Engineer: The target is the HMA domain-containing protein from Myroides, possibly just one domain of it: MATVYQIKGMGCSGCVDSIQGELNKHPHIEATVSLDTRTLEVKTPNVPKEELQQILAKAGKYELL

The starting design is an 83-residue minibinder: SNVVLLVARRMIERLGITDPYVIEELETAGEEANAFLHRGKLSPERIAKDFAIMLRHFRIPISDADAKRLFLRLFREAERELN

Co-folded model of the target and the binder:
């Protein structure tokens, strides 16, 4: 089952591109960023939230809620 | 000269948005979008679309089309004032 997080601080398509670019550096994680719902959907099971937060932090000041 | 932040603030005023969380998110989006605009990575038209999506997400009662038109009108006005 996919885990869905809300993302604080993501308000533009440039932000989505930056986050997706960082996620692409981690091919073991299958995840999708949606601007429409302001979510990170993680299909890969058992990825710690803290690992995801560290990845997003490299893209900008984004917070998983 | 942060044109997009100025536009975001004027949209907040015109649309009567008072929720501090929504205001913070819209202002943050304005600051971020302005940086991408000045790097040539986003167009004003794309930023208008992004703002319309955000307003819909926060359930602000304005259509996507009207939000985009309002953004672009305010953007042109703000450009004249700041440049």

How does it sit?

Analyst: All structures and binding changes here are computed, not measured. The binder's second and third helices meet the target's Lys8 to Cys15 stretch, where a loop runs into a helix, and its Leu35 and Arg38. On helix 2, Glu24 and Glu25 form salt bridges with the target's Lys8 and Arg38, respectively. On helix 3, Asp50 hydrogen-bonds to the target's Ser13.

Engineer: Mutations are always in the binder. His57, on helix 3, rests against the target's Arg38. What does His57Gln do?

Analyst: It is predicted to diminish binding, and the mutant cannot be placed reliably. Glutamine may miss the flat surface that a ring offers arginine.

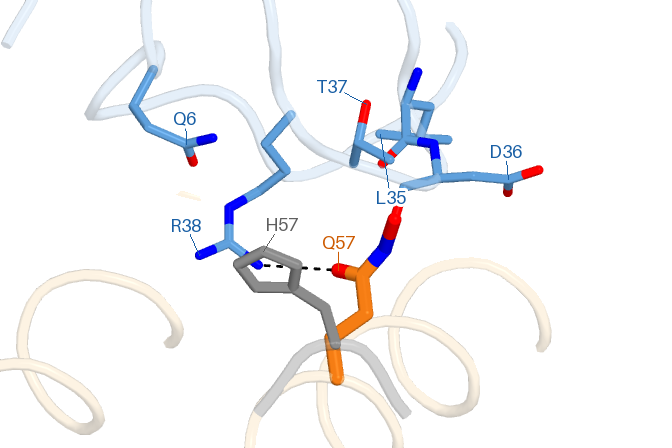
His57Gln, with the old side chain gray, the new one orange, and target residues, including Thr37 and Arg38, blue. The close-ups each come from a single predicted structure, whose polar contacts are dashed; the text goes by what most predictions agree on, which may be fewer bonds.

Engineer: And His57Trp, at that same Arg38 contact?

Analyst: Computed binding goes down, with no dependable pose. The double ring may be too bulky here.

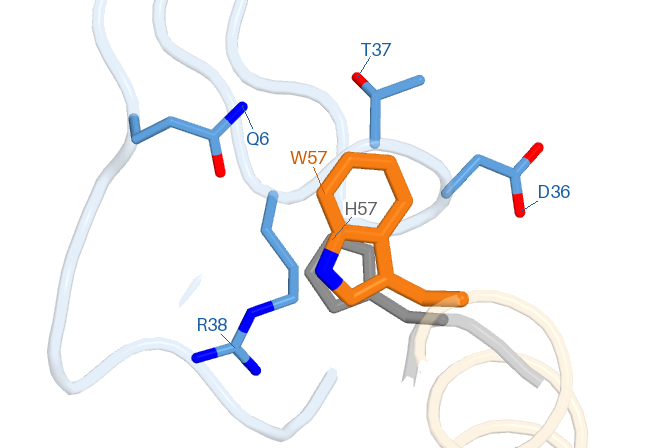
His57Trp beside the target's Gln6, Thr37 and Arg38.

Engineer: Tyr21Leu/Glu25Asp/Ala29Glu is all on helix 2. Tyr21 touches the target's Lys8, Glu25 holds its Gly9 backbone and Arg38, and Ala29 meets its Gly11. What happens?

Analyst: Predicted binding is reduced, and the docking is uncertain. Aspartate may reach too little, or glutamate may crowd the target's loop, but the effects cannot be separated.

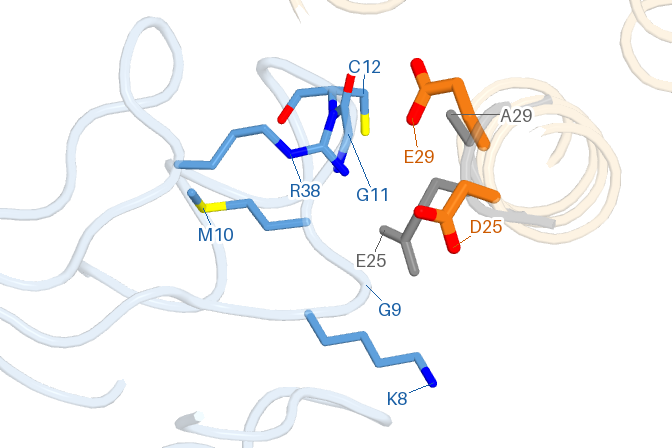
Glu25Asp and Ala29Glu near the target's Gly9, Gly11 and Arg38.

Engineer: What about Phe36Arg/Leu42Phe? Phe36, on helix 2, covers the target's Cys12 and Gly14, and Leu42, in the following loop, also touches that cysteine.

Analyst: The pair is predicted to be damaging. No clear pose emerges, though a charged side chain plausibly suits this largely nonpolar patch poorly.

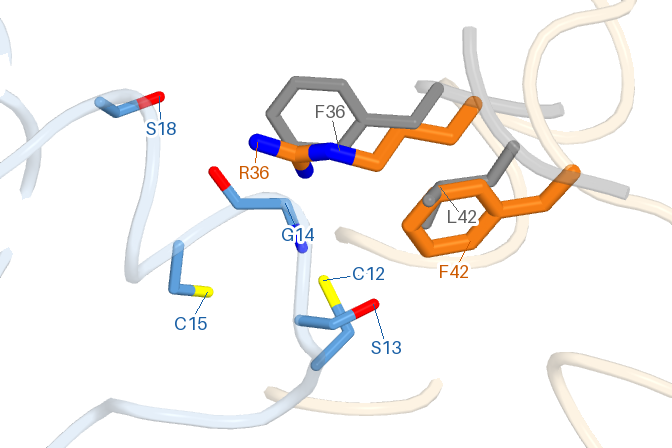
Phe36Arg/Leu42Phe around the target's Cys12 and Gly14.

Engineer: Ala29Val/Glu32Asp/Leu42Lys changes the residues lying on the target's Gly11, Cys15 and Cys12, respectively. How does it fare?

Analyst: It is predicted to diminish binding, leaving the contacts unresolved. Valine's extra bulk or lysine's charge could be responsible.

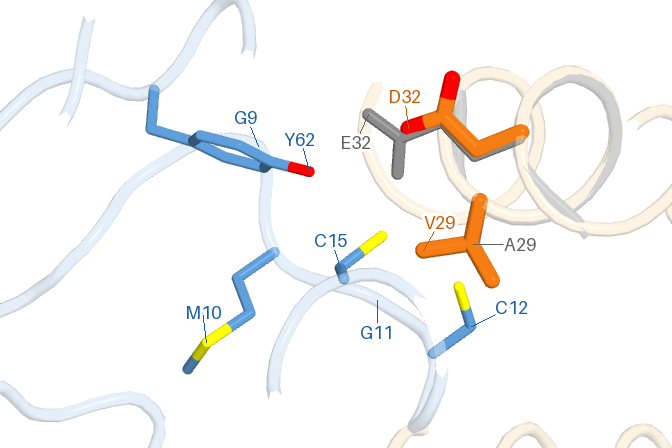
Glu32Asp and Ala29Val, overlaid on the earlier pose, near the target's Gly11 and Cys15.

Engineer: What if His57Phe replaces the histidine against the target's Arg38?

Analyst: That is predicted to boost binding, so this mutant becomes the template, the design that further mutations build on. Phe57 lies against both Thr37 and Arg38 of the target. A single nonpolar ring probably fits here better than glutamine or the larger tryptophan.

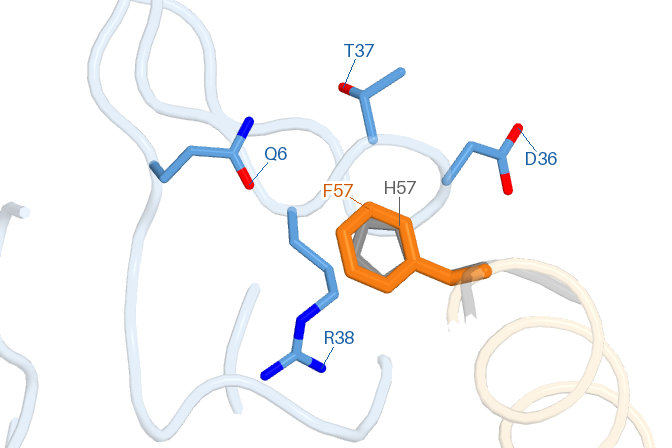
His57Phe beside the target's Thr37 and Arg38.

Engineer: Glu79, on helix 4, has no lasting contact with the target. What comes of Glu79Arg?

Analyst: Predicted binding is essentially unchanged, and the mutation is not kept. Arginine finds no regular partner either, which probably explains why reversing the charge matters so little.

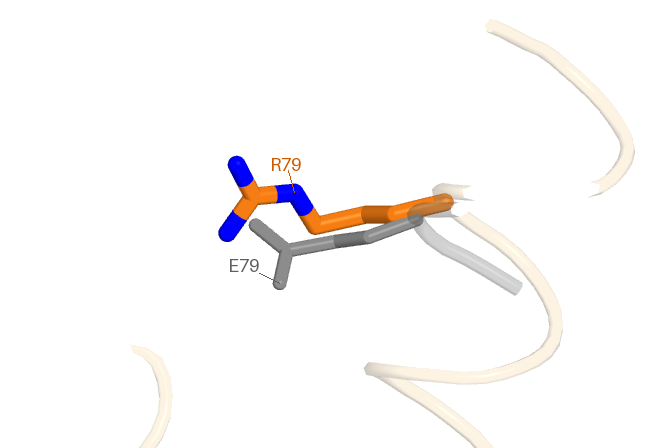
Glu79Arg, with no target residue close enough to draw.

Engineer: In Tyr21Trp/Ile53Gly/Phe58Asp, Tyr21 leans on the target's Lys8, while on helix 3 Ile53 meets its Leu35 and Phe58 grazes its Arg38. The result?

Analyst: Computed binding goes down sharply, and no trustworthy arrangement appears. Glycine removes a hydrophobic contact and may loosen the helix, though the other mutations could contribute.

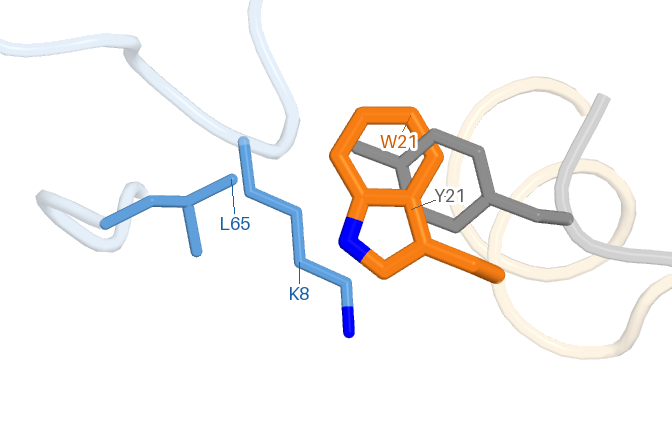
Tyr21Trp near the target's Lys8 and Leu65.

Engineer: And Glu25Ile/Leu42Val? In this template, Glu25 pairs with the target's Lys8 and Arg38 and hydrogen-bonds to its Gly9 backbone, while Leu42 touches its Cys12.

Analyst: This is predicted to be very damaging. The pose is unclear, but isoleucine can make none of those polar interactions, a likely cost alongside any from the shorter valine.

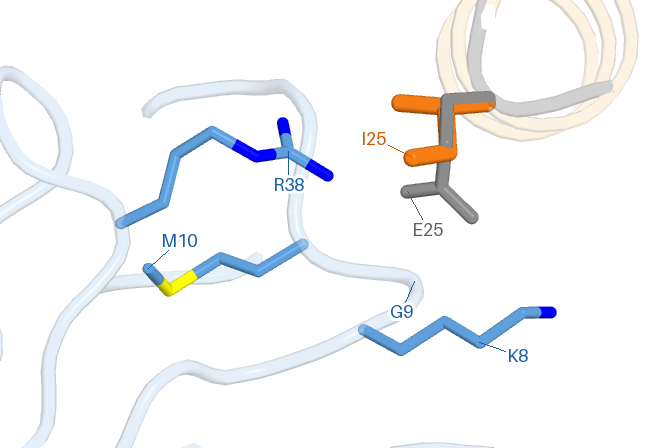
Glu25Ile, overlaid on the earlier pose, near the target's Lys8, Gly9 and Arg38.

Engineer: Glu32, on helix 2, lies along the target's Cys15. What does Glu32Ile do alone?

Analyst: Predicted binding is reduced, with no settled placement. This spot may prefer a polar or acidic side chain to a branched hydrophobic one.

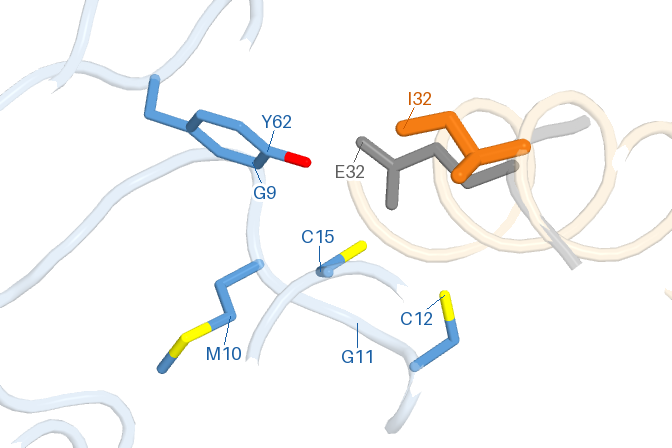
Glu32Ile near the target's Gly11, Cys15 and Tyr62.

Engineer: Its neighbor Ala33 just brushes the target's Cys12. How about Ala33Trp?

Analyst: It is predicted to diminish binding greatly. The new contacts are unknown, but there is probably no room for so large a side chain.

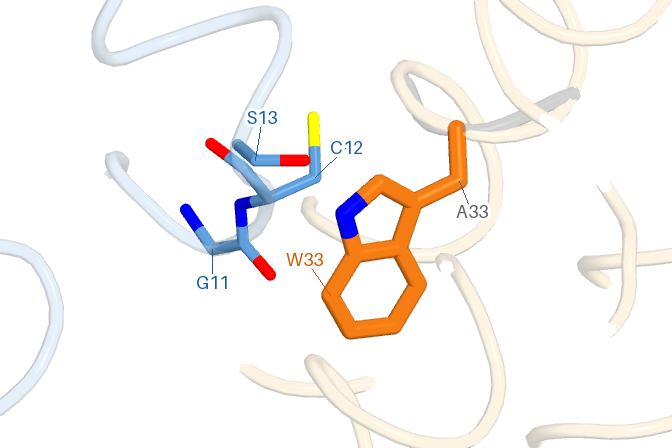
Ala33Trp, overlaid on the earlier pose, beside the target's Gly11, Cys12 and Ser13.

Engineer: Ala33Ser/Phe57Asn alters that light Cys12 contact and the ring on the target's Thr37 and Arg38. What follows?

Analyst: Computed binding goes down steeply, without a convincing pose. Losing the ring is the likelier cause, given the glutamine result at position 57, although this mutant does not isolate it.

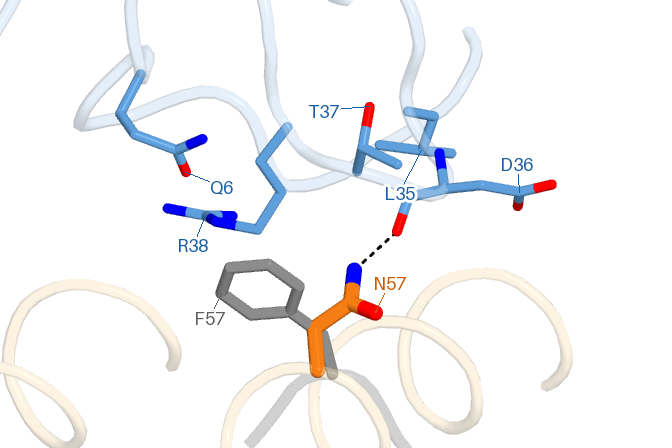
Phe57Asn beside the target's Thr37 and Arg38.

Engineer: What about Glu32Asp/Phe57Tyr, where Glu32 meets the target's Cys15 and Phe57 its Thr37 and Arg38?

Analyst: The pair is predicted to be tolerated, with no clear gain, so the template stays. Both residues preserve those contacts, and Tyr57 adds a hydrogen bond to the target's Gln6. Retaining an acid and a single ring seems sufficient, and an extra hydrogen bond need not bring a net benefit.

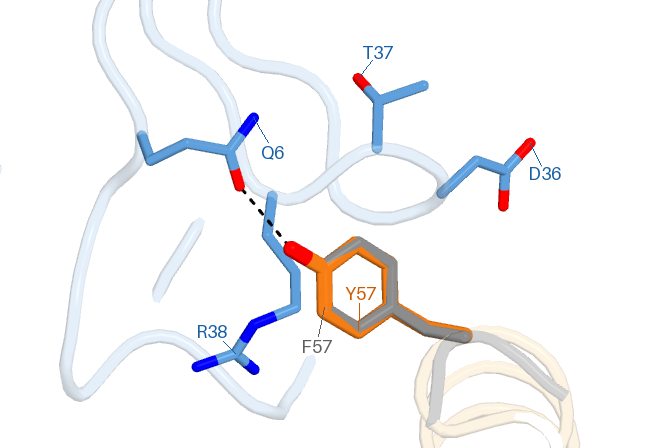
Phe57Tyr near the target's Gln6, Thr37 and Arg38.

Engineer: Glu24Tyr/Glu25Ser/Glu32Trp replaces both acids paired with the target's Lys8, plus the one on its Cys15. How does that come out?

Analyst: Predicted binding is greatly reduced, and the binder's position is in doubt. Lost charge pairing is a plausible reason, perhaps compounded by tryptophan's bulk.

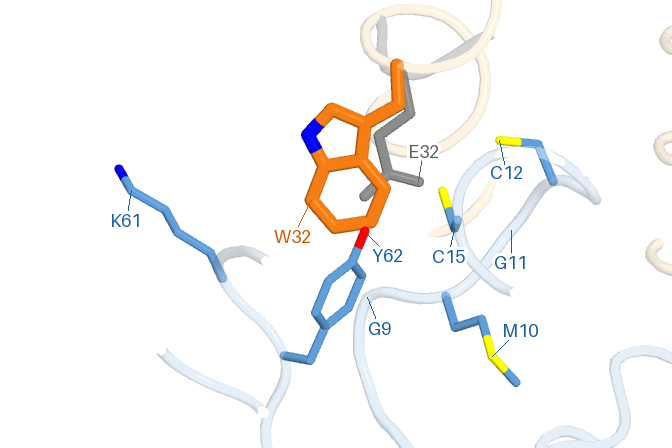
Glu32Trp, overlaid on the earlier pose, near the target's Cys15, Lys61 and Tyr62.

Engineer: Consider Tyr21His/Leu42Arg/Arg46Tyr. Tyr21 touches the target's Lys8, Leu42 touches its Cys12, and Arg46, on helix 3, hydrogen-bonds to its Ser13.

Analyst: Together they are predicted to be highly damaging, and there are no reliable contacts to explain why. Every mutant replacing Tyr21 or Leu42 fares worse, but each also carries other mutations.

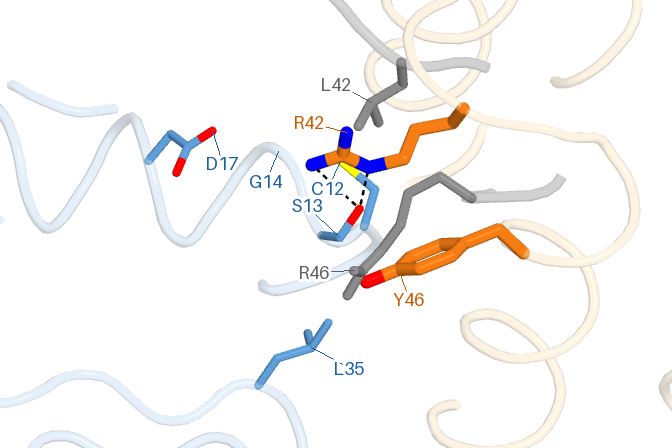
Leu42Arg and Arg46Tyr near the target's Cys12, Ser13 and Asp17.

Engineer: Arg46Gln/Met54Gly changes that same partner of the target's Ser13, and a helix 3 methionine resting on its Gly11. What is the effect?

Analyst: Computed binding goes up substantially, and this becomes the template. Gln46 keeps the hydrogen bond, Gly54 only skims the target's Arg38, and the binder's Glu25 loses its salt bridge to that arginine. These contacts do not explain the gain. Removing methionine might let the target's loop settle closer, but neither mutation can be credited alone.

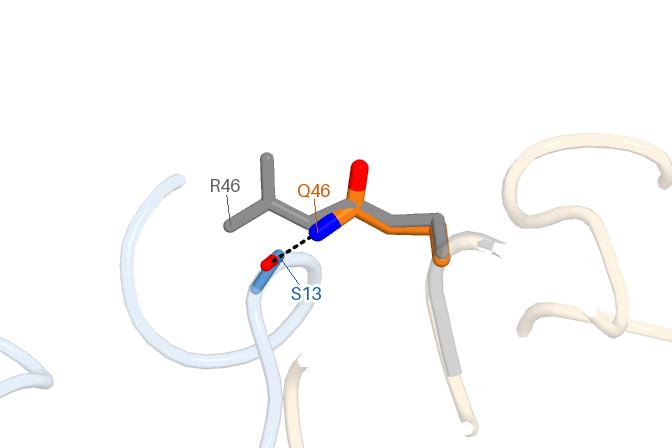
Arg46Gln beside the target's Ser13.

Engineer: Ile53 sits against the target's Leu35. What does Ile53Pro do?

Analyst: It is predicted to diminish binding severely. Pro53 makes only glancing contact with the target's Asp36, and the binder's Gln46 loses its hydrogen bond to the target's Ser13. Proline probably distorts helix 3 as well as giving up the hydrophobic contact.

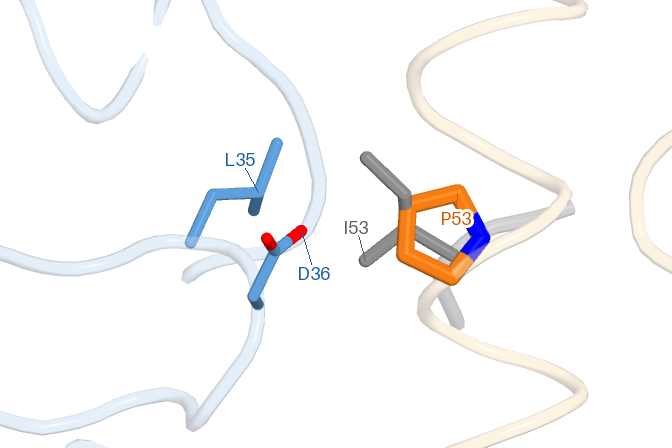
Ile53Pro near the target's Leu35 and Asp36.

Engineer: And Glu24Asp/Ala33Ser/Leu55Phe? Glu24 pairs with the target's Lys8, Ala33 grazes its Cys12, and Leu55, on helix 3, has no persistent target contact.

Analyst: The combination is predicted to be advantageous and is kept. Asp24 retains the salt bridge, Ser33 still only grazes the cysteine, and Phe55 gains no stable partner, so the cause is not evident. Serine's presence here does support blaming asparagine in Ala33Ser/Phe57Asn.

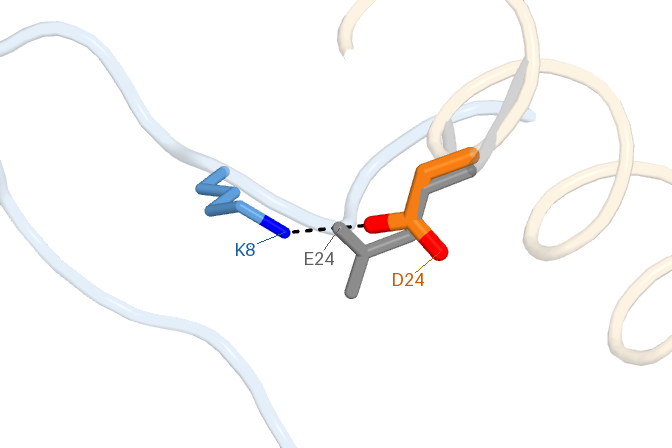
Glu24Asp beside the target's Lys8.

Engineer: Which design is best overall?

Analyst: The one carrying Glu24Asp/Ala33Ser/Arg46Gln/Met54Gly/Leu55Phe/His57Phe. Its predicted binding is much improved over the start, and its interface is modelled with confidence. Its sequence is: SNVVLLVARRMIERLGITDPYVIDELETAGEESNAFLHRGKLSPEQIAKDFAIGFRFFRIPISDADAKRLFLRLFREAERELN

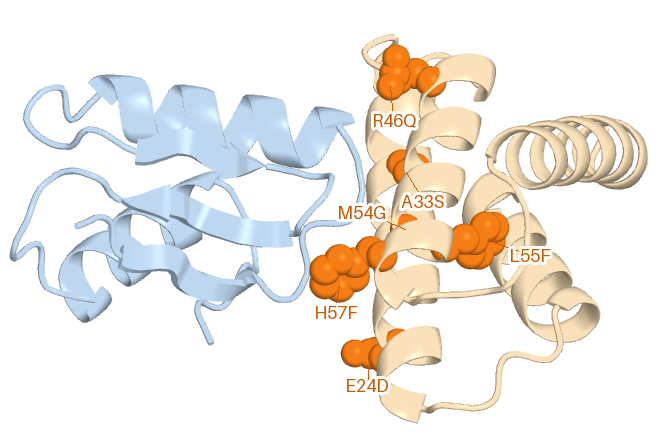
The final complex, with the target pale blue, the binder pale orange, and side chains that differ from the start as orange spheres.

Engineer: What does this target want from a binder?

Analyst: The predictions favor acids at binder positions 24 and 25 to pair with the target's Lys8, with Tyr21 alongside and Glu25 also bonding to the target's Gly9 backbone. The binder's small Thr28 and Ala29 lie against the target's Gly9 and Gly11. Position 32 seems to suit an acid, and in the final design Glu32 touches the target's Cys15 and bonds to its Gly11 backbone. Hydrophobic Phe36 and Leu42 cover the target's Cys12 and Gly14.

On helix 3, Asp50, which is never varied, hydrogen-bonds to the target's Ser13, and Ile53 meets its Leu35. The clearest single preference is a six-membered aromatic ring at position 57, against the target's Thr37 and Arg38. Gln46 and Gly54 are favored as a pair, and Asp24, Ser33 and Phe55 as a group.

The predictions argue against tryptophan at 33 or 57, an amide at 57, isoleucine at 32 and proline at 53. They also disfavor replacing Tyr21, Glu25, Ala29, Phe36 or Leu42, though that evidence comes only from combined mutations.